Residue choices in a minibinder against a CPCC family cysteine-rich protein

The target is a CPCC family cysteine-rich protein from Bacillota, and the sequence shown may be one domain of it.

Target sequence: MTKLRDRTLFTTQQKPIKCPVCGEEYVDKYSICSICNWENDPVQLWKPDTRGGANHMSLSEAREAWKKGEPIT

The binder is a minibinder of 77 residues.

Starting binder sequence: MSKLSRAEAFKLFVEEIDPLIDILAKEKKKAKGKDKEEVEYINEILEMMLESLEHNEKKGLKNPKADELKEKIKSLL

Nothing here was measured in the laboratory: the structures, the contacts and the effects on binding are all computational predictions.

Trial 1 takes the starting design as the parent and makes two substitutions in helix 1 of the binder, Phe10Ser and Phe13Asn. If the pair is introduced into the binder, binding to the target is predicted to weaken. Binder Phe10 only brushes target Gly52, and Ser10 does the same. Phe13 has more to lose. It lies against Val43, Thr50, Gly52 and Gly53 of the target, whereas Asn13 keeps only Gly52 and adds a hydrogen bond to the backbone of target Arg51. A likely reason is that a small polar side chain cannot replace the broad nonpolar surface of phenylalanine, though the two substitutions are not separated. The parent stays as it was.

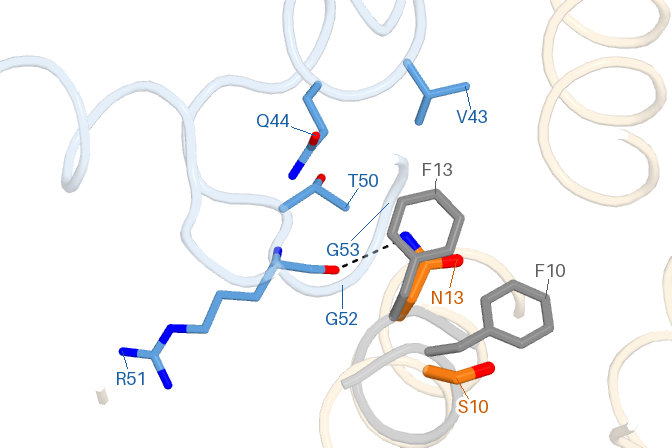
Close-up of Phe10Ser and Phe13Asn, with the old side chains in gray, the new ones in orange, and target residues including Val43, Thr50 and Gly52 in blue. Dashes in these pictures mark polar contacts in a single prediction; only those that persist from model to model count as bonds in the text.

Trial 2 makes one substitution, Ile17Leu, also in helix 1. Here Ile17Leu is predicted to raise binding. The direct contact hardly changes: both isoleucine and leucine just reach target Val43. Nearby, binder Glu16 gains a hydrogen bond to target Thr50, and binder Ser52 now rests against Val43. The two side chains are equally greasy and differ only in shape, so a slightly better fit around Val43 is a reasonable inference, but the contacts do not prove it. Leu17 is carried forward, and the design that holds it becomes the parent.

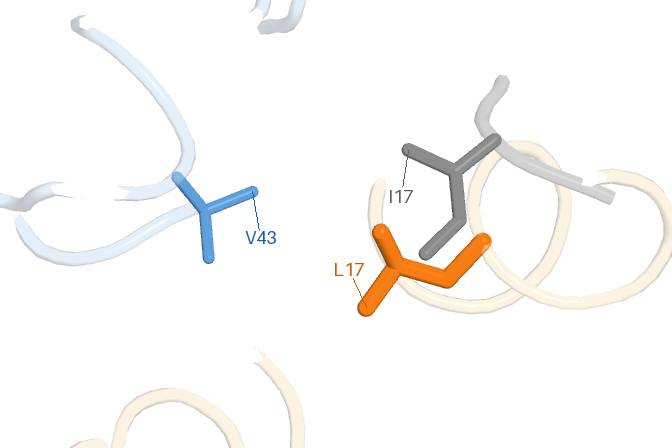
Close-up of Ile17Leu beside target Val43.

Trial 3 substitutes two more helix 1 positions, Arg6Ser and Ala9Ser. Probably, the pair leaves the binder holding the target less tightly, by the model's estimate. In the parent, the side chain of binder Arg6 hydrogen-bonds to the backbone of target Gly53 and Ala54 and lies against His56. Ser6 merely grazes His56. Ser9 does gain a hydrogen bond to His56, where Ala9 had only light contact with Arg51, Gly52 and His56. Serine is short and uncharged, so it probably cannot span the distance that arginine covers, and the new bond at position 9 does not make up the difference. Neither substitution is kept.

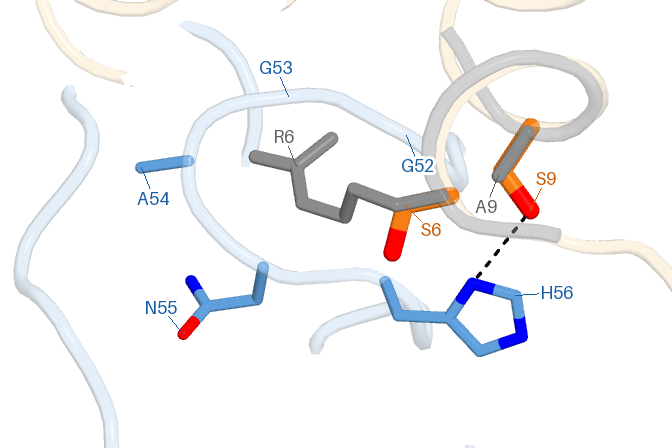
Close-up of Arg6Ser and Ala9Ser, with target Gly53, Ala54 and His56 among the residues drawn.

Trial 4 is a single substitution in helix 2, Met48Leu. With Met48Leu, the predicted hold of the binder on the target loosens. Binder Met48 touches three nonpolar target residues, Pro42, Val43 and Trp46. Leu48 keeps Pro42 and loses the other two. Both side chains are nonpolar, so polarity is not the issue; leucine is shorter than methionine, and reach is the likely explanation. Because nothing else changes, the result belongs to this position alone. Met48 stays.

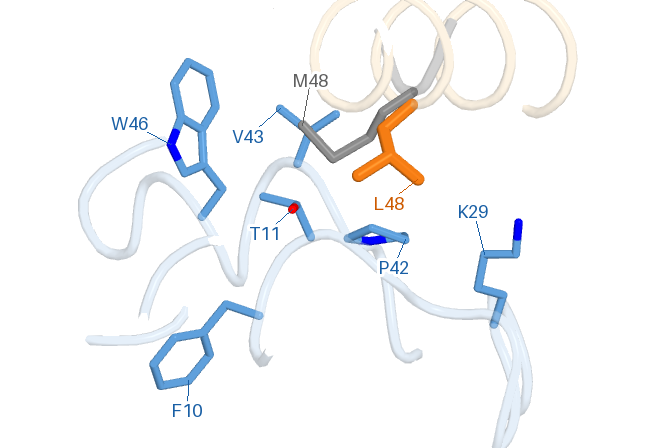
Close-up of Met48Leu, with target Pro42, Val43 and Trp46 among the residues drawn.

Trial 5 pairs two helix 2 substitutions, Tyr41Trp and Ser52Ile. If both are introduced into the binder, binding to the target is predicted to weaken sharply. In the parent, binder Tyr41 hydrogen-bonds to the backbone of target Asp6 and sits against Asp6 and Arg7. Binder Ser52 bonds to target Tyr30 through its own backbone and to target Asp41, and it touches Val43. With the substitutions in place, the model no longer settles on a reliable arrangement of the two proteins, so there are no new contacts to read. Both replacements are bulkier than the originals, which may be the trouble, but the trial cannot say at which position. The parent is unchanged.

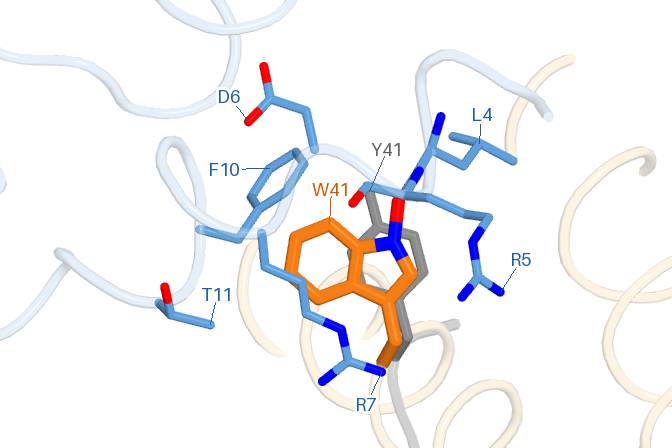
Close-up of Tyr41Trp, with target Asp6, Arg7 and Phe10 among the residues drawn.

Trial 6 turns to the loop at the start of the binder with one substitution, Met1Asn. Here Met1Asn is predicted to raise binding. Binder Met1 has no lasting contact with the target, and Asn1 makes only a faint one with target Glu70. That is little to build an explanation on. Asparagine is polar and suits an exposed chain end better than methionine does, but this is general chemistry, not something the contacts show. Asn1 joins Leu17 in the new parent.

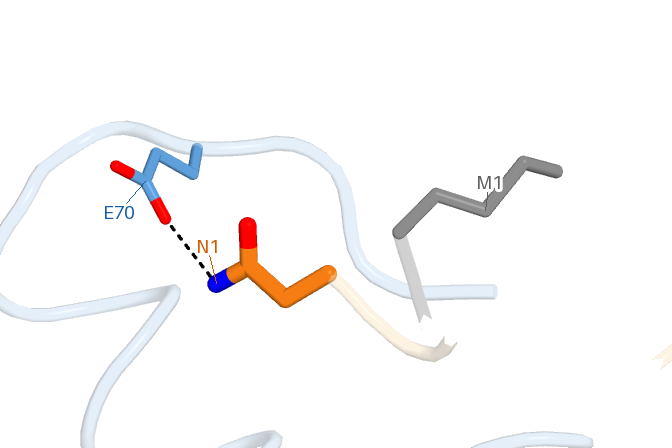
Close-up of Met1Asn near target Glu70.

Trial 7 makes two substitutions in helix 2, Ile45Val and Ser52Gly. Probably, the pair leaves the binder holding the target more tightly, according to the prediction. Val45 keeps the contacts of Ile45, with Phe10 and Trp46 of the target. Gly52 gives up a good deal: the hydrogen bonds to target Tyr30 and Asp41 go, as does the contact with Val43, and only a light touch on Tyr30 remains. Elsewhere, binder Asn56 gains a hydrogen bond to the backbone of target Gly53, and binder Glu51 now lies against Lys29. The count of lost bonds would suggest the opposite result, so the contacts do not readily explain it. Perhaps the smaller side chains let the helix sit more comfortably. Val45 and Gly52 are both carried forward, without separate credit.

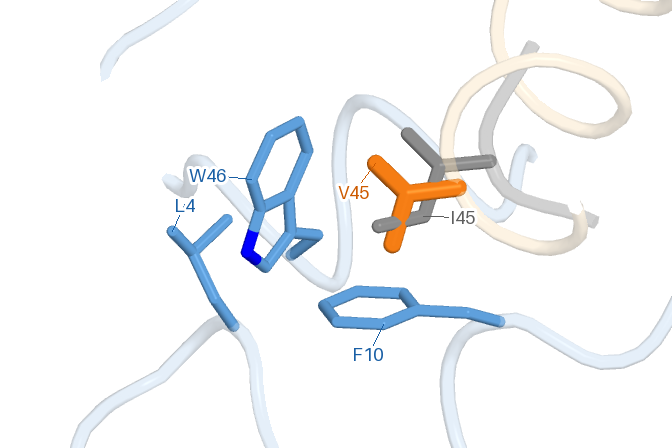
Close-up of Ile45Val, with target Leu4, Phe10 and Trp46.

Trial 8 combines Leu17Gln in helix 1 with Glu51Asp in helix 2. With these two substitutions, the predicted hold of the binder on the target loosens greatly. Gln17 still brushes target Val43, as Leu17 did. At position 51 the change is plain: Glu51 forms a salt bridge with target Lys29 and lies against Lys29 and Tyr30, while Asp51 only skims both. Aspartate has the same charge but a shorter side chain, so it probably falls short of the lysine. Placing polar glutamine beside a valine may add to the cost, and the trial does not divide the blame. Leu17 and Glu51 stay in the parent.

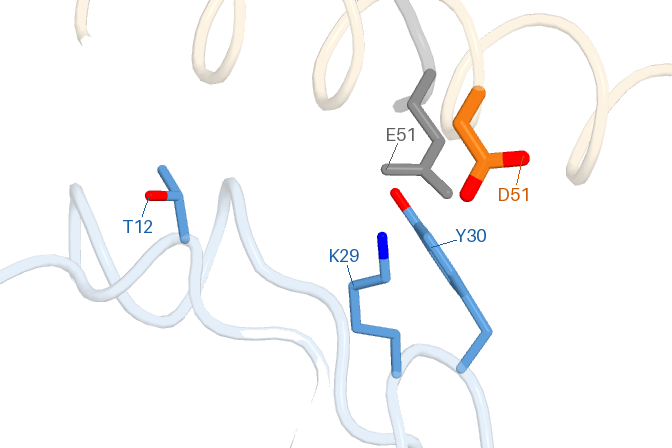
Close-up of Glu51Asp, with target Thr12, Lys29 and Tyr30.

Trial 9 is a single helix 2 substitution, Glu44Asn. If Glu44Asn is introduced into the binder, binding to the target is predicted to stay about the same. Binder Glu44 lies against target Phe10; Asn44 lets go of it and lightly touches Thr12 instead. The bond from binder Asn56 to the backbone of Gly53 also disappears. Since the prediction hardly moves, neither contact seems to carry much weight. With no gain to keep, the parent retains Glu44.

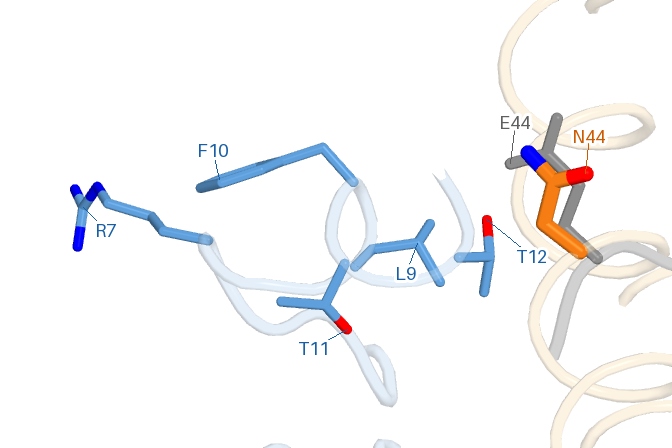
Close-up of Glu44Asn, with target Phe10 and Thr12 among the residues drawn.

Trial 10 makes three substitutions: Leu20Phe in helix 1, and Glu47Asp and His55Tyr in helix 2. Here the trio is predicted to lower binding by a wide margin. Binder Leu20 sits against target Trp46, but Phe20 shifts to Lys47. Position 47 has no steady contact before or after. Tyr55 keeps everything His55 had, including the hydrogen bond to target Glu39, and adds contact with that residue. The visible loss is at Trp46, so the larger side chain at position 20 may fit poorly there, but the three changes came together and none can be singled out. The parent is kept.

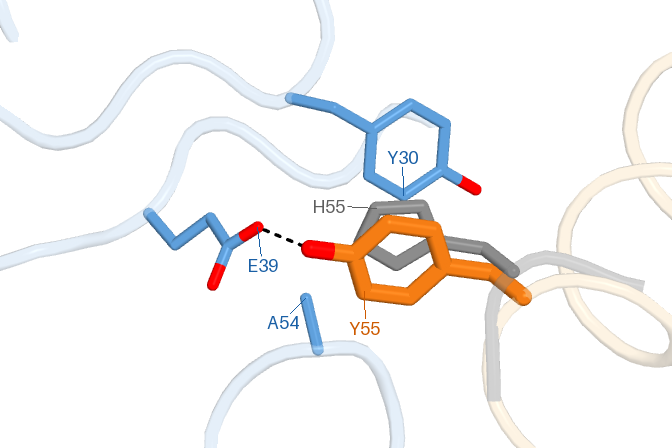
Close-up of His55Tyr, with target Tyr30, Glu39 and Ala54.

Trial 11 substitutes one loop residue, Lys32Glu. Probably, Lys32Glu leaves the binder holding the target just as tightly, as far as the model can tell. It reverses a charge, yet neither side chain has a steady contact with the target. Distance from the interface is the natural explanation. Lys32 remains in the parent.

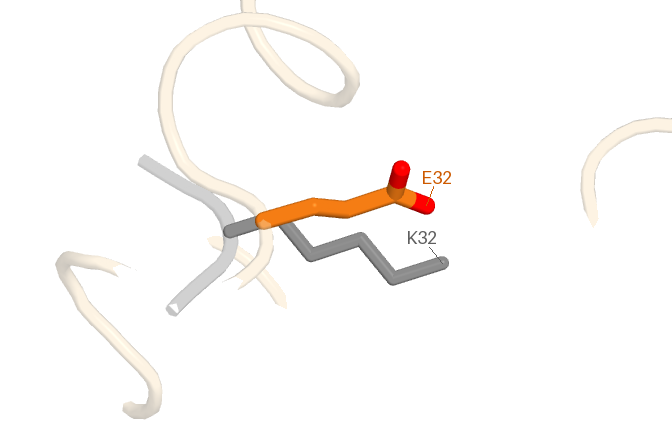
Close-up of Lys32Glu, with no target residue close enough to be drawn.

Trial 12 is another single loop substitution, Ser5Thr, near the start of helix 1. With Ser5Thr, the predicted hold of the binder on the target is unchanged. Serine and threonine both graze target His56. They share a hydroxyl group and differ by one methyl, so a small chemical change gives no visible effect. The parent keeps Ser5.

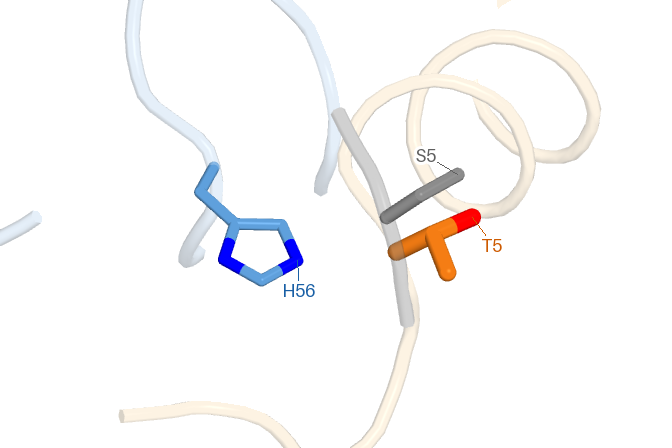
Close-up of Ser5Thr beside target His56.

Trial 13 pairs Leu4Met in the loop before helix 1 with Val45Ile in helix 2, which restores the residue of the starting design at position 45. If both are introduced into the binder, binding to the target is predicted to stay about the same. Residue 4 hydrogen-bonds to target His56 through its own backbone, which is indifferent to the change of side chain. Ile45 touches Phe10 and Trp46 of the target, just as Val45 does. Either nonpolar residue seems to serve at position 45. The parent goes on with Leu4 and Val45.

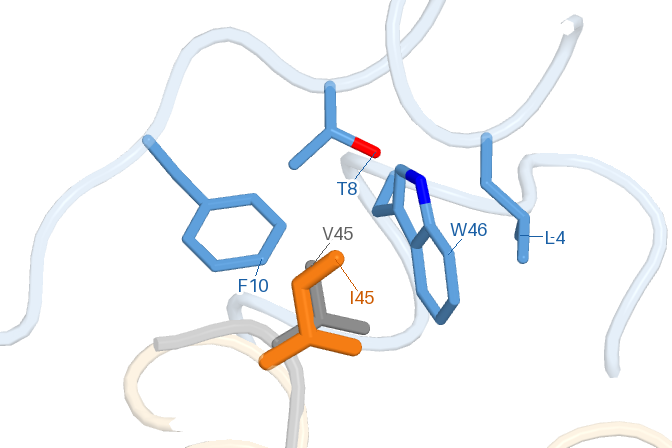
Close-up of Val45Ile, with target Phe10 and Trp46 among the residues drawn.

Trial 14 makes one substitution late in helix 2, Lys59His. Here Lys59His is predicted to lower binding. Binder Lys59 forms a salt bridge with target Glu39 and a hydrogen bond to the backbone of Ala54. His59 has no steady contact with the target at all. Histidine is shorter than lysine and mostly uncharged at neutral pH, so it is a poor partner for a glutamate that lysine can reach. This is a clean single test, and Lys59 stays.

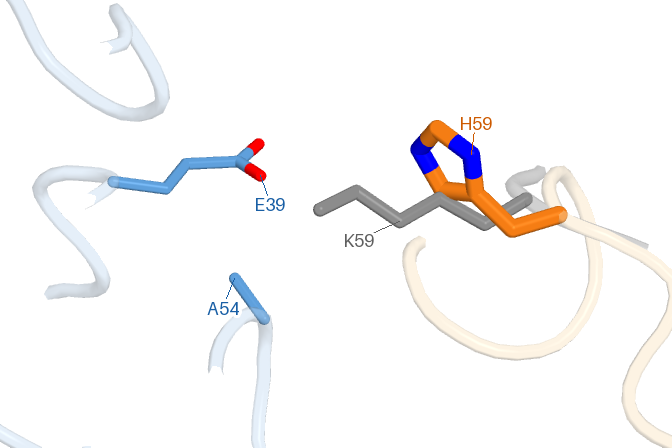
Close-up of Lys59His, with target Glu39 and Ala54.

Trial 15 makes three substitutions: Glu27Ala in helix 1, Tyr41Gln in helix 2 and Leu69Asp in helix 3. Probably, the trio leaves the binder holding the target more tightly, again as a prediction. Positions 27 and 69 have no steady contact before or after. Binder Tyr41 hydrogen-bonds to the backbone of target Leu4 and lies against Arg5, Arg7 and Phe10; Gln41 keeps only Arg5. The contacts therefore shrink while the prediction improves, and they do not explain why. All three substitutions pass into the new parent, and none earns the credit alone.

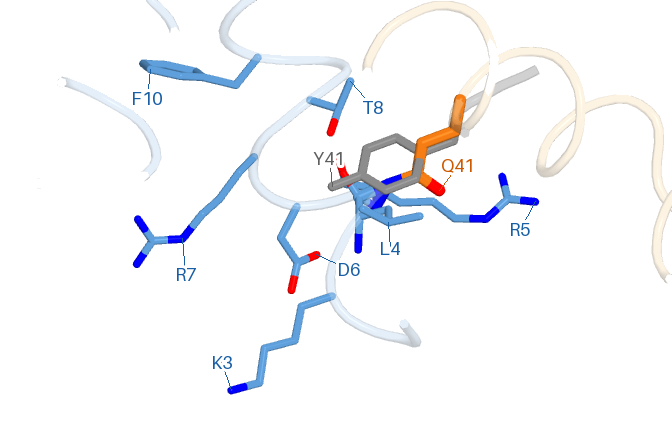
Close-up of Tyr41Gln, with target Leu4, Arg5, Arg7 and Phe10 among the residues drawn.

Trial 16 combines Arg6Lys and Glu16Leu in helix 1 with Ile42Tyr in helix 2. With these three substitutions, the predicted hold of the binder on the target is unchanged. Lys6 loses the hydrogen bonds of Arg6 to the backbone of target Gly52 and Gly53 and only grazes His56. Leu16 keeps the contact of Glu16 with Thr50 and adds Lys47. Tyr42 gives up a faint touch on Leu4. Losses at one position may be offset by gains at another, but the trial cannot show it. The parent remains as it stood.

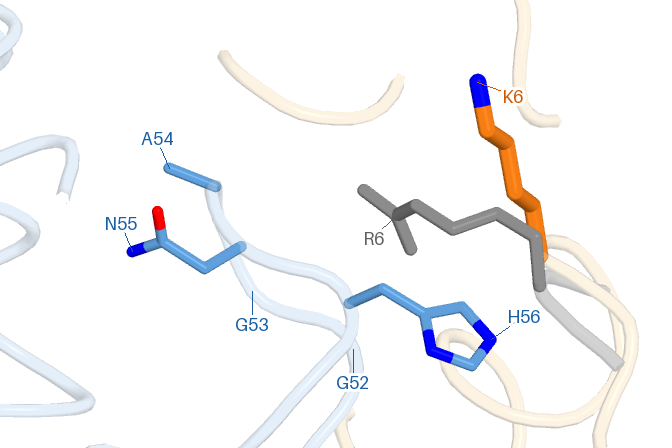
Close-up of Arg6Lys, with target Gly52, Gly53 and His56 among the residues drawn.

The best design overall is the one produced by trial 15. It differs from the start by Met1Asn, Ile17Leu, Glu27Ala, Tyr41Gln, Ile45Val, Ser52Gly and Leu69Asp. It is predicted to bind far better than the starting design, and the model is confident of its interface.

Final binder sequence: NSKLSRAEAFKLFVEELDPLIDILAKAKKKAKGKDKEEVEQINEVLEMMLEGLEHNEKKGLKNPKADEDKEKIKSLL

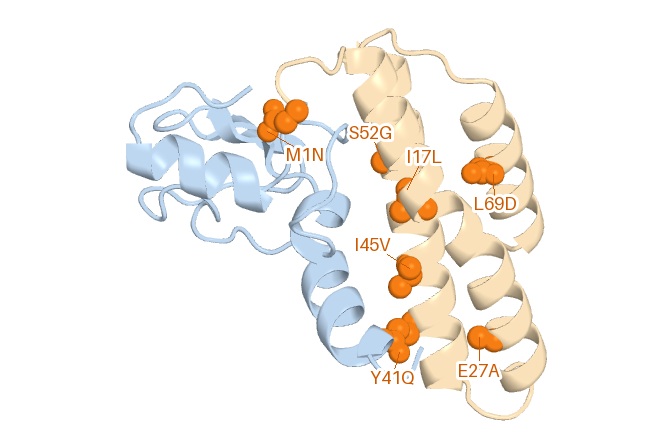
The whole final complex, with the target in pale blue, the binder in pale orange, and the side chains that differ from the start as orange spheres.

What does this target want from a binder? The predictions favor two helices with nonpolar side chains at the center and charged ones placed to meet particular partners. The clearest lessons come from single substitutions. Position 48 favors methionine, long enough to reach Pro42, Val43 and Trp46 of the target. Position 59 favors lysine, which pairs with Glu39. Position 17 favors leucine over isoleucine near Val43.

Other lessons carry more doubt, because substitutions came together. Position 13 appears to want a large nonpolar side chain such as phenylalanine against Val43, Thr50 and the glycines. Position 51 appears to want glutamate, long enough to meet Lys29. Arginine at position 6 reaches the backbone around Gly52 and Gly53; serine there was part of a weaker pair, while lysine was tolerated in a mixed set. Leu20 and His55 are best left alone until they are tested singly.

Avoid shortening the side chains that reach for a partner, and be wary of bulk at positions 41 and 52, where tryptophan and isoleucine together did badly but glutamine and glycine each belonged to an improved set. Positions 5, 32 and 44 tolerate the changes tried, and position 45 seems to accept valine or isoleucine. Finally, do not judge by contacts alone: two of the predicted improvements came with fewer contacts at a substituted position.